# Editing a helical minibinder against a Leptotrichia OmpA family protein

The target was an OmpA family protein from Leptotrichia, possibly a single domain of it, and the binder was a three-helix miniprotein of 78 residues.

Target sequence: MIIRGFPVNKEEVTEIEKREIKEEIEYLLNVFLENEEFVIIGYADETEKNKKKLSFSRAEKMSEFLKQNGLRKDIKITKMIGKGSENPIDTNDTEIGRYNNRRVEILLKTGEVKKIDIEKLLNQLKDE

Starting binder: SLLAELARLIEFVKQAKNISDLNLQYLRYVKRVVKNYKKAKKLEGEEKEEARRKVERYKRLAEQQWEKVEEARRKAAQ

This is the structural model for those sequences.
Amino acid sequence: MIIRGFPVNKEEVTEIEKREIKEEIEYLLNVFLENEEFVIIGYADETEKNKKKLSFSRAEKMSEFLKQNGLRKDIKITKMIGKGSENPIDTNDTEIGRYNNRRVEILLKTGEVKKIDIEKLLNQLKDE
Amino acid sequence: SLLAELARLIEFVKQAKNISDLNLQYLRYVKRVVKNYKKAKKLEGEEKEEARRKVERYKRLAEQQWEKVEEARRKAAQ
């Protein structure tokens, strides 16, 4: 899971992105994951200052945000990593590319899911 | 939409460090249930009935696949 929306040299995403992450916690992460652990990896773009420290702080602040905003207690965050500007996913030559590189990645240990109540899902679709 | 959420879940699970193919196949069957249910709502005649039959088929496959998931979890806990 990739989370973007970090302003240049900022440790936290925008308020708009925080609201979207709260929805991911409530409707995706808490609903479907089972017996799961997260590794959180922070990244910076090539132009940012103190990239290693900044990228770690992004991972750390994201971990705190998830815990404070209702992530299930049984979903453990076992590691936080700052990789600076390593492993870019887009070019560092444009602002759009740098925006994509300013990110946090959440990695799953197992990818195990809860049993899904299929009838409940289909009942939700009746109202569409 | 629900299909988009299931697709995101499948992509997220695929990137797990120790991926479980049993879980992935389970999620794929559940997604197929939802897909065919939505098809059936907008189709008519024989095509509607075929989509309804696929809903029931993929429900059964999802349940059978879940039994495999539970068996693997039980063995891992021993």

The target's site included a hydrophobic patch formed by Met1, Leu28, Leu29, Phe32, Ile106 and Leu108. It continued along a loop, Lys109 to Ile116, and onto a helix bearing Ile118, Leu121, Leu122 and Leu125.

All structures and outcomes here were computed, and none was measured in a laboratory. Each variant was made from, and compared with, the reference: the best design so far, initially the starting binder.

## 1. V13T

The binder's Val13, in helix 1, rested against the target's Gly111. The complex bearing V13T was predicted to be looser than the reference's. The variant could not be placed reliably. Threonine swaps a methyl for a hydroxyl, which may have been unwelcome at this close contact.

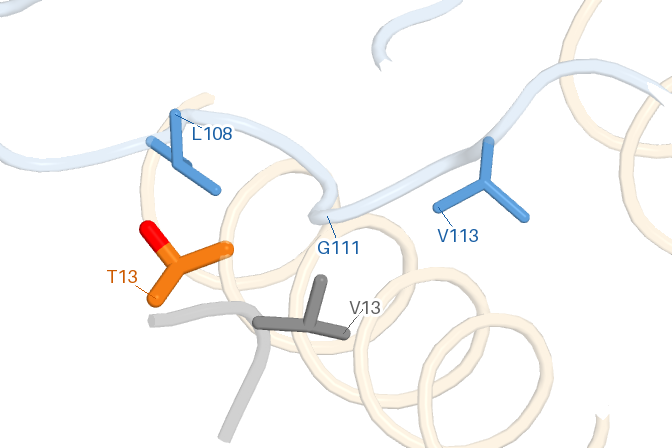
V13T is overlaid on the reference pose near target Leu108, Gly111 and Val113, with the old side chain gray, the new one orange and target residues blue. In every panel, a dashed line is a polar contact in that particular model; a bond that most other predictions lack is treated as absent in the text.

## 2. F12E

The binder's Phe12, also in helix 1, nestled among the target's Met1, Leu29, Ile106 and Leu108. F12E brought a large loss of predicted affinity. No dependable binding arrangement emerged. Burying a carboxylate among nonpolar side chains is costly, and the ring's packing was presumably lost too.

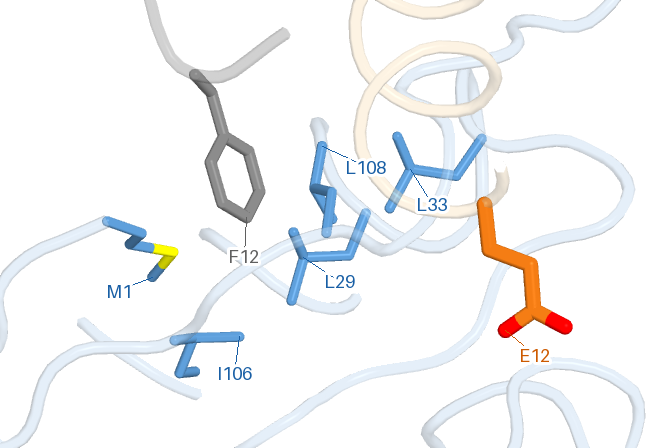
F12E is overlaid on the reference pose among target Met1, Leu29, Ile106 and Leu108.

## 3. F12M, Y26L and R73V

Besides Phe12, this variant changed the binder's Tyr26 and Arg73. Tyr26, in helix 2, lay against the target's Val113 and Ile116 and hydrogen-bonded to the Ile116 backbone. Arg73, in helix 3, formed a salt bridge with the target's Glu112 and a hydrogen bond to the Val113 backbone.

After these edits, computed affinity was far lower. The binder's position was uncertain. Two rings and several polar interactions were removed together, so no single edit could be blamed.

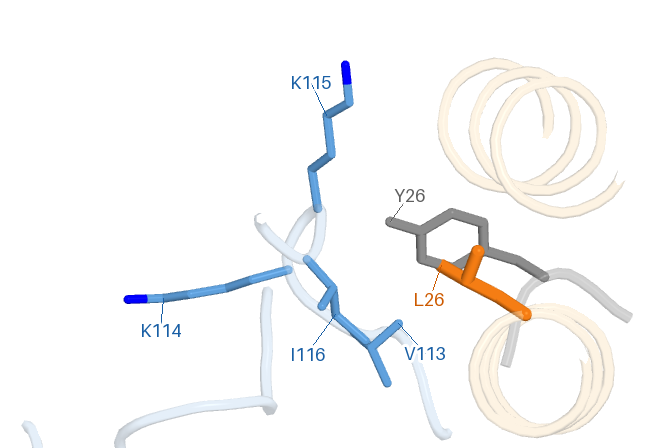
Y26L is overlaid on the reference pose beside target Val113 through Ile116.

## 4. N23Y

The binder's Asn23, in helix 2, hydrogen-bonded to the target's Gly111 backbone and touched Glu112. Computed against the reference, N23Y was negative for binding. No clear pose resulted. Tyrosine was probably too long to reproduce the small amide's hydrogen bond.

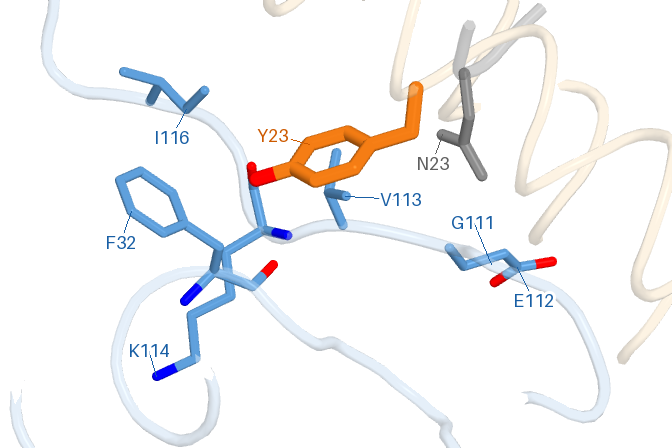
N23Y is overlaid on the reference pose near target Gly111, Glu112 and Val113.

## 5. F12R

This edit put arginine in place of the binder's Phe12, which occupied the target's hydrophobic patch. With F12R, the complex was expected to be much less stable. Its geometry remained unresolved. Since both charges had fared badly, the patch probably needed a nonpolar occupant.

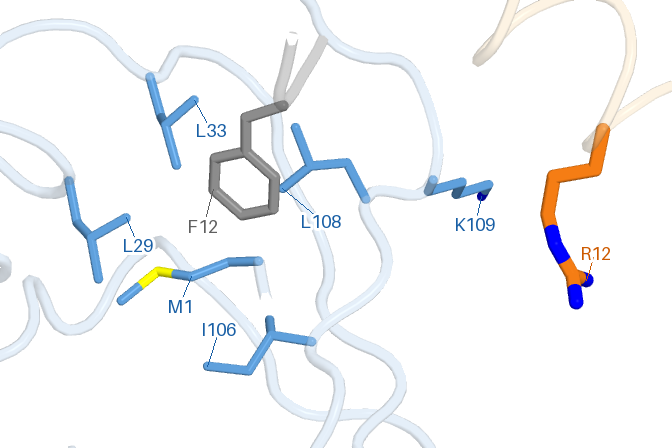
F12R is overlaid on the reference pose among target Met1, Leu29, Ile106 and Leu108.

## 6. W66A

The binder's Trp66, in helix 3, lay across the target's Lys114 and Lys115. The modelled complex with W66A was looser than the reference's.

Alanine only grazed Lys115. The binder's Asn23 lost its hydrogen bond, and Arg73 its packing against target Glu112. Binder Phe12 newly reached target Phe38, and binder Gln15 bonded to the target's Met1 backbone. These gains apparently could not replace a broad ring covering the lysines' hydrocarbon stems.

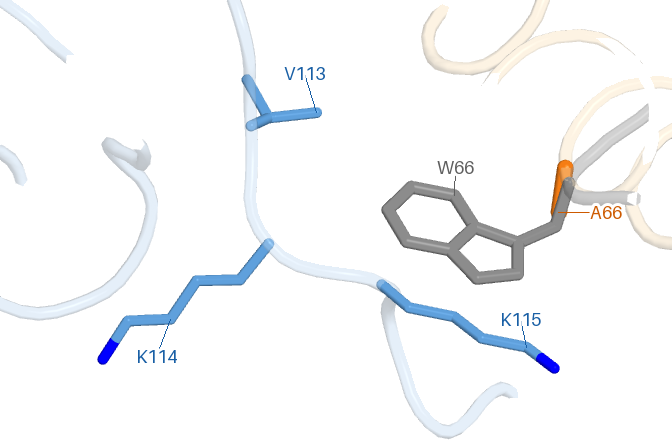
W66A is shown beside target Val113, Lys114 and Lys115.

## 7. S20N

The binder's Ser20, in the loop between helices 1 and 2, only brushed the target's Thr110. S20N gave a large drop in predicted affinity. The variant could not be docked with confidence. So faint a contact did not explain this, although serine may have supported the loop's shape.

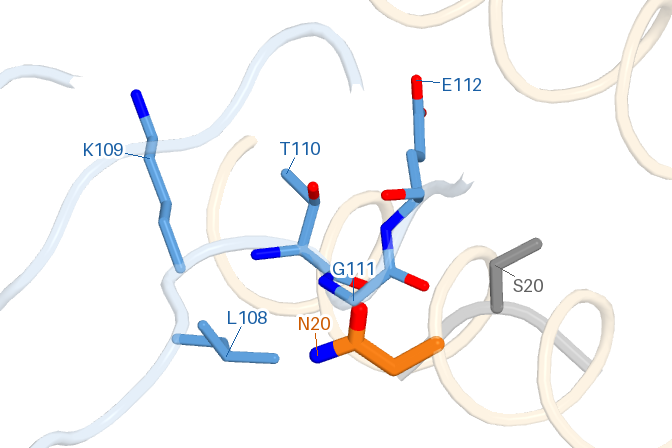
S20N is overlaid on the reference pose along target Leu108 through Glu112.

## 8. N18A, V30L and W66F

The binder's loop residue Asn18 paired backbone to backbone with the target's Lys109. Its Val30, in helix 2, met the target's Ile116 and Ile118, and its Trp66 covered the two lysines. After these edits, predicted affinity was far lower. No trustworthy pose emerged. An altered loop, crowding by leucine or the smaller ring could each have contributed.

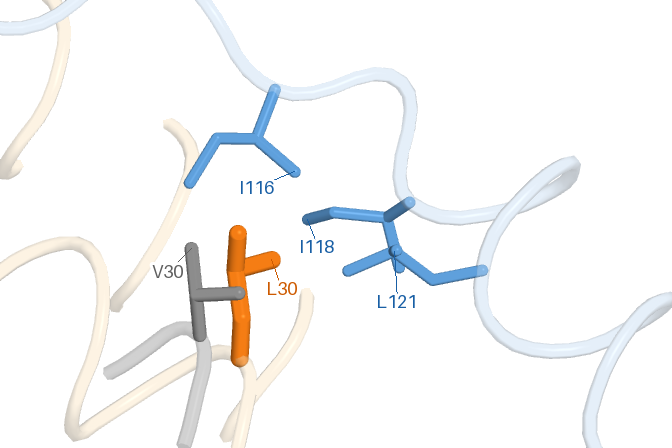
V30L is overlaid on the reference pose near target Ile116, Ile118 and Leu121.

## 9. A16F

The binder's loop residue Ala16 tucked against the target's Leu108 and Thr110. Relative to the reference, A16F was computed to be unfavorable for binding. The binder's placement was doubtful. A space that suited a methyl probably could not hold a ring.

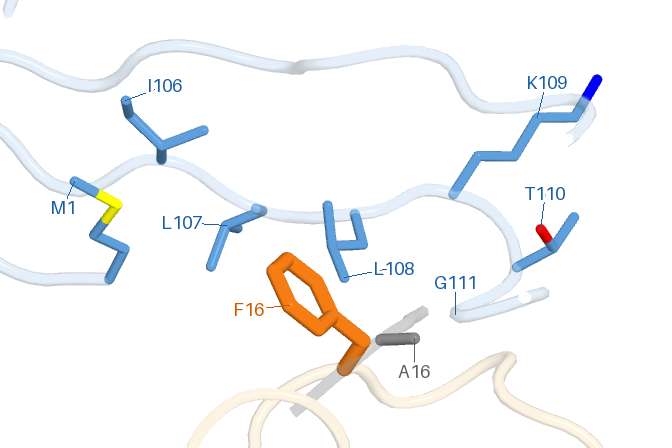
A16F is overlaid on the reference pose near target Leu108, Lys109 and Thr110.

## 10. F12A, L27M and V34Y

Along with Phe12 in the patch, two residues of the binder's helix 2 changed. Leu27 had touched the target's Val113, and Val34 had skimmed Leu121, Leu122 and Leu125. With these edits, the complex was expected to be less stable. Its arrangement was unclear. Alanine may have left the patch unfilled, or tyrosine crowded the leucines, but the effects were inseparable.

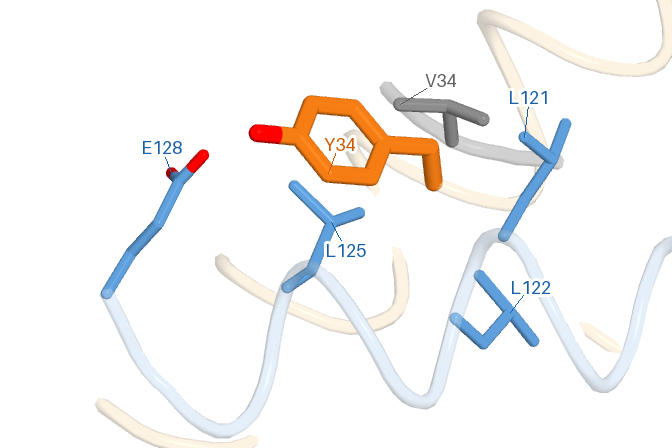
V34Y is overlaid on the reference pose facing target Leu121, Leu122 and Leu125.

## 11. L9F

The binder's Leu9, in helix 1, fitted against the target's Leu28, Phe32 and Val113. The complex bearing L9F was predicted to be looser than the reference's. Its pose was unreliable. Both side chains are hydrophobic, so the ring's size or shape was the likely problem.

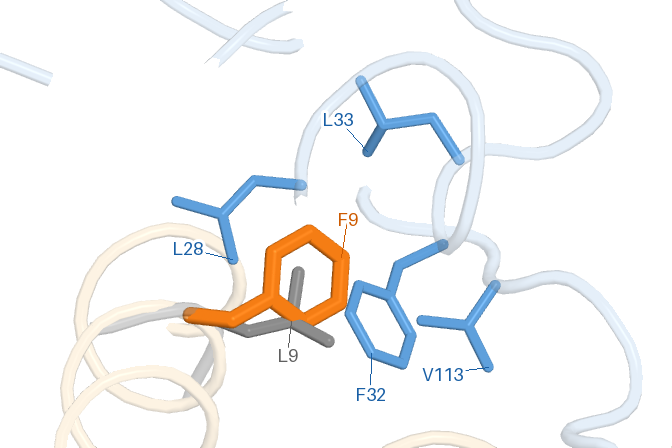
L9F is shown near target Leu28, Phe32, Leu33 and Val113.

## 12. V13F, Q15E and Y26F

The binder's Val13 touched the target's Gly111, its Gln15 in helix 1 grazed Met1, and its Tyr26 packed and hydrogen-bonded at Ile116. Together, these edits produced a loss of predicted affinity. No firm placement was found. Added bulk, a new charge and a missing hydroxyl were all possible causes.

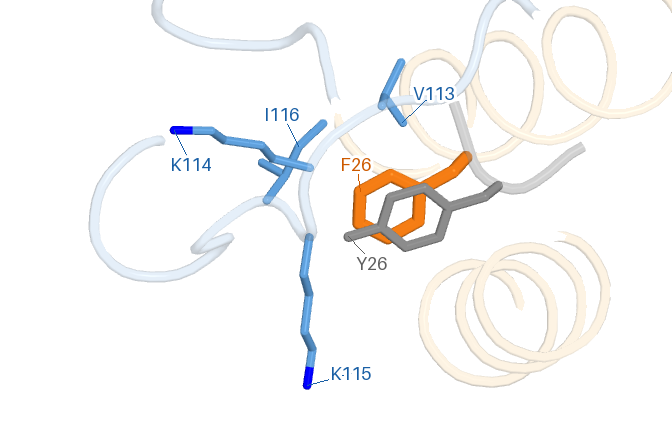
Y26F is overlaid on the reference pose beside target Val113 through Ile116.

## 13. K17A, N23H and R73Q

The binder's loop residue Lys17 paired with the target's Leu108 backbone and leaned on Lys109. Its Asn23 and Arg73 bonded to the target's Gly111 through Val113. After these edits, modelled affinity was lower. The binding mode was uncertain. All three faced the target's loop, so their combined effect may have weakened the hold there.

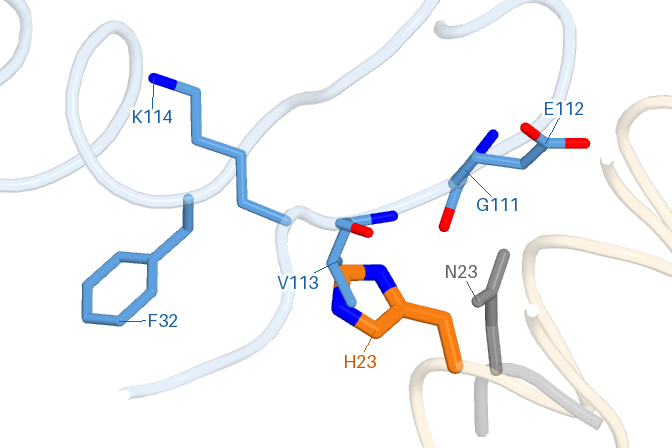
N23H is overlaid on the reference pose near target Gly111, Glu112 and Val113.

## 14. K38V

The binder's Lys38, in helix 2, made only glancing contact with the target's Leu125. Computed against the reference, K38V was positive for binding, and this variant became the reference. Valine's contact was just as light, leaving the gain unexplained, though a nonpolar group may better suit a neighboring leucine.

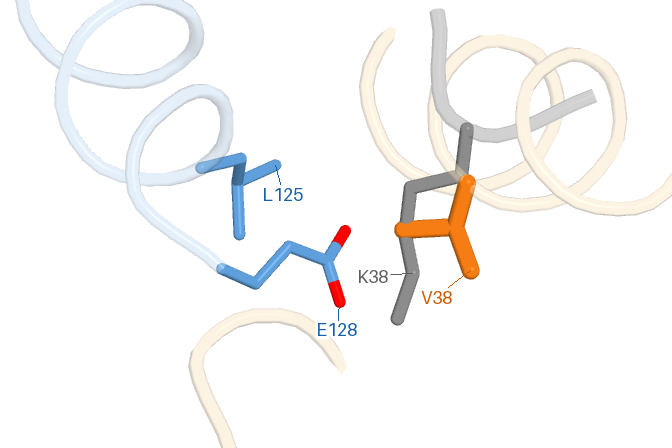
K38V is shown near target Leu125 and Glu128.

## 15. K59M

The binder's Lys59, in helix 3, touched the target's Ile118 and formed a salt bridge with Glu119. With K59M, the complex was expected to be about as stable as before, so the reference stayed.

Methionine kept the Ile118 contact without the bridge, and binder Asn23 lost its hydrogen bond. The binder's Asn23, Tyr26 and Val33 gained packing against the target's Val113, Lys115 and Ile118, respectively, perhaps offsetting those losses.

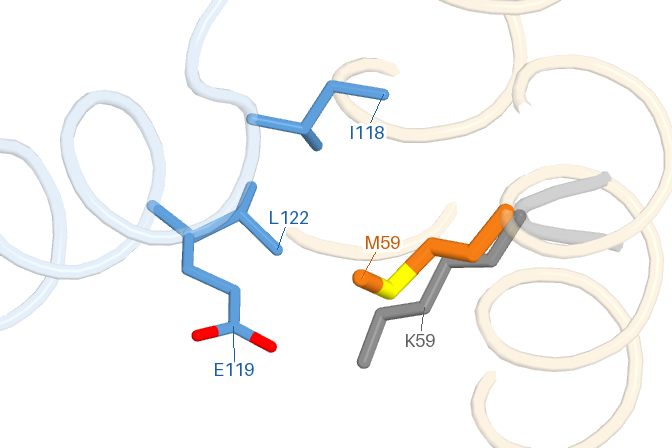
K59M is shown beside target Ile118, Glu119 and Leu122.

## 16. Y26F

This edit removed only the hydroxyl of the binder's Tyr26, which touched the target's Val113 and Ile116 and bonded to the latter's backbone. The complex bearing Y26F was predicted to be looser than the reference's. Phenylalanine still met Ile116 but lost the hydrogen bond and the Val113 contact. The hydroxyl probably both anchored and oriented the ring.

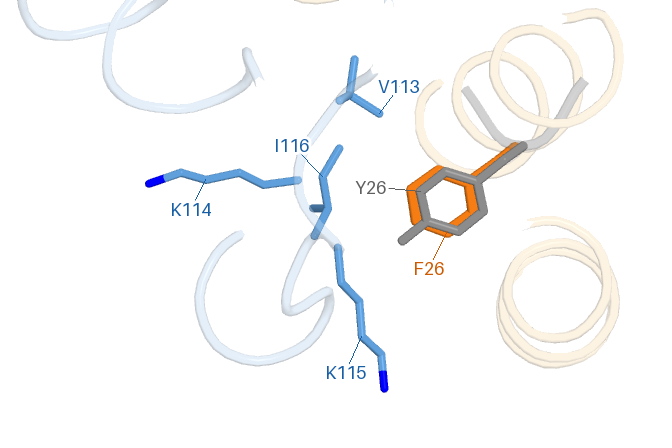
Y26F is shown beside target Val113 through Ile116.

## 17. E5I

The binder's Glu5, in helix 1, hardly reached the target's Leu28. E5I yielded a gain in predicted affinity and was carried forward with K38V. Isoleucine settled against the target's Tyr27 and Leu28, and binder Leu6 gained contact with target Phe32. Replacing a charge with hydrocarbon likely extended the hydrophobic interface.

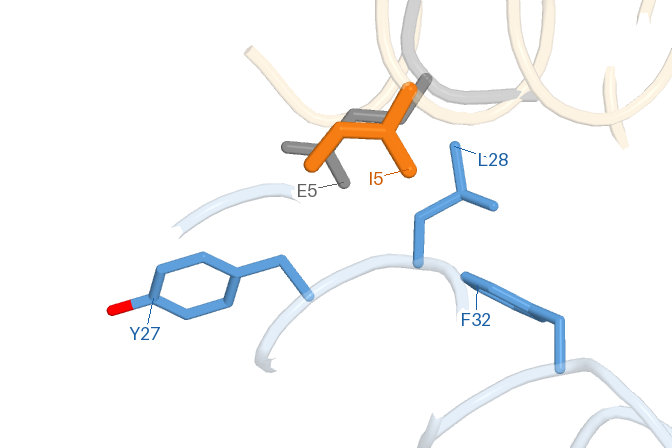
E5I is shown near target Tyr27, Leu28 and Phe32.

## 18. N18D, V34I and Y37G

The binder's Asn18 paired with the target's Lys109 backbone. In helix 2, its Val34 skimmed the target's Leu122 and Leu125, while its Tyr37 pressed against both. After these edits, predicted affinity was higher, and all three were kept.

Asp18 retained the backbone bond, and binder Lys17 added another to target Lys109. Ile34 packed against the target's Leu121, Leu122 and Leu125, which Gly37 scarcely reached, while binder Val38 now sat firmly against Leu125. Removing tyrosine may have let the helices approach more closely, but no edit could be credited alone.

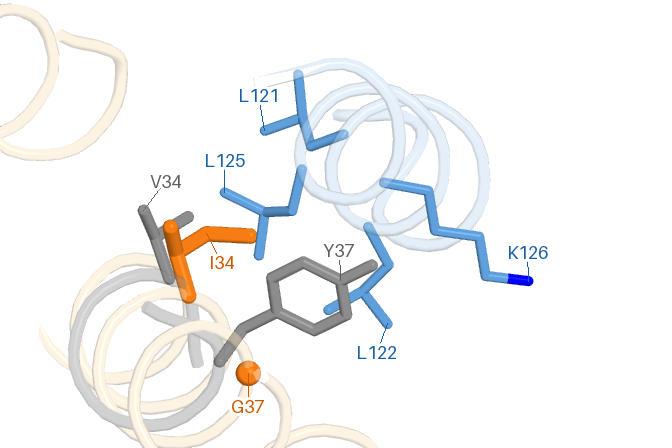
V34I and Y37G are shown facing target Leu121, Leu122, Leu125 and Lys126.

## The final design

The best design carried E5I, N18D, V34I, Y37G and K38V. It was predicted to bind far better than the start, with a confidently modelled interface in which binder Ile5 now lay against target Phe32.

Final binder: SLLAILARLIEFVKQAKDISDLNLQYLRYVKRVIKNGVKAKKLEGEEKEEARRKVERYKRLAEQQWEKVEEARRKAAQ

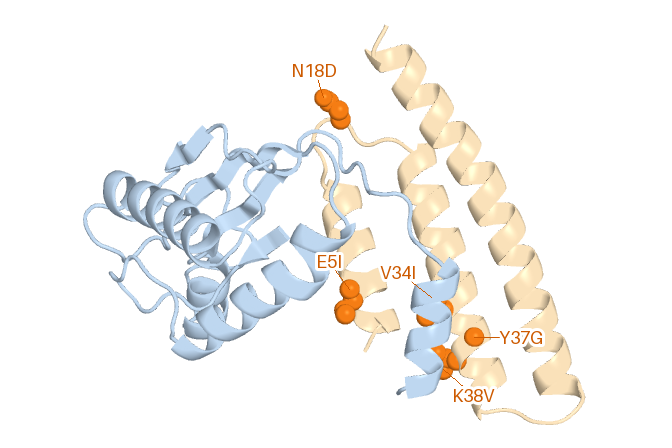
The whole final complex is shown with the target pale blue, the binder pale orange and side chains that differ from the start as orange spheres.

## What this target wants

At the target's hydrophobic patch, the predictions favored phenylalanine at binder position 12, leucine at 9 and isoleucine at 5. Along the target's loop, they favored compact binder residues, Val13, Ala16 and Ser20, with backbone pairing through 17 and 18. The binder's Asn23 and Tyr26 supplied hydrogen bonds, and Trp66 a broad ring. Arg73 added a salt bridge, though it was never edited alone.

Against the target's leucine-rich helix, the predictions favored branched aliphatic residues: valine at binder position 38, and isoleucine at 34 in combination with Gly37 and Asp18. Position 59 accepted lysine or methionine.

The predictions argued against charge at binder position 12, rings at 9, 16 or 23, threonine at 13, asparagine at 20, and removing Tyr26's hydroxyl or Trp66's ring.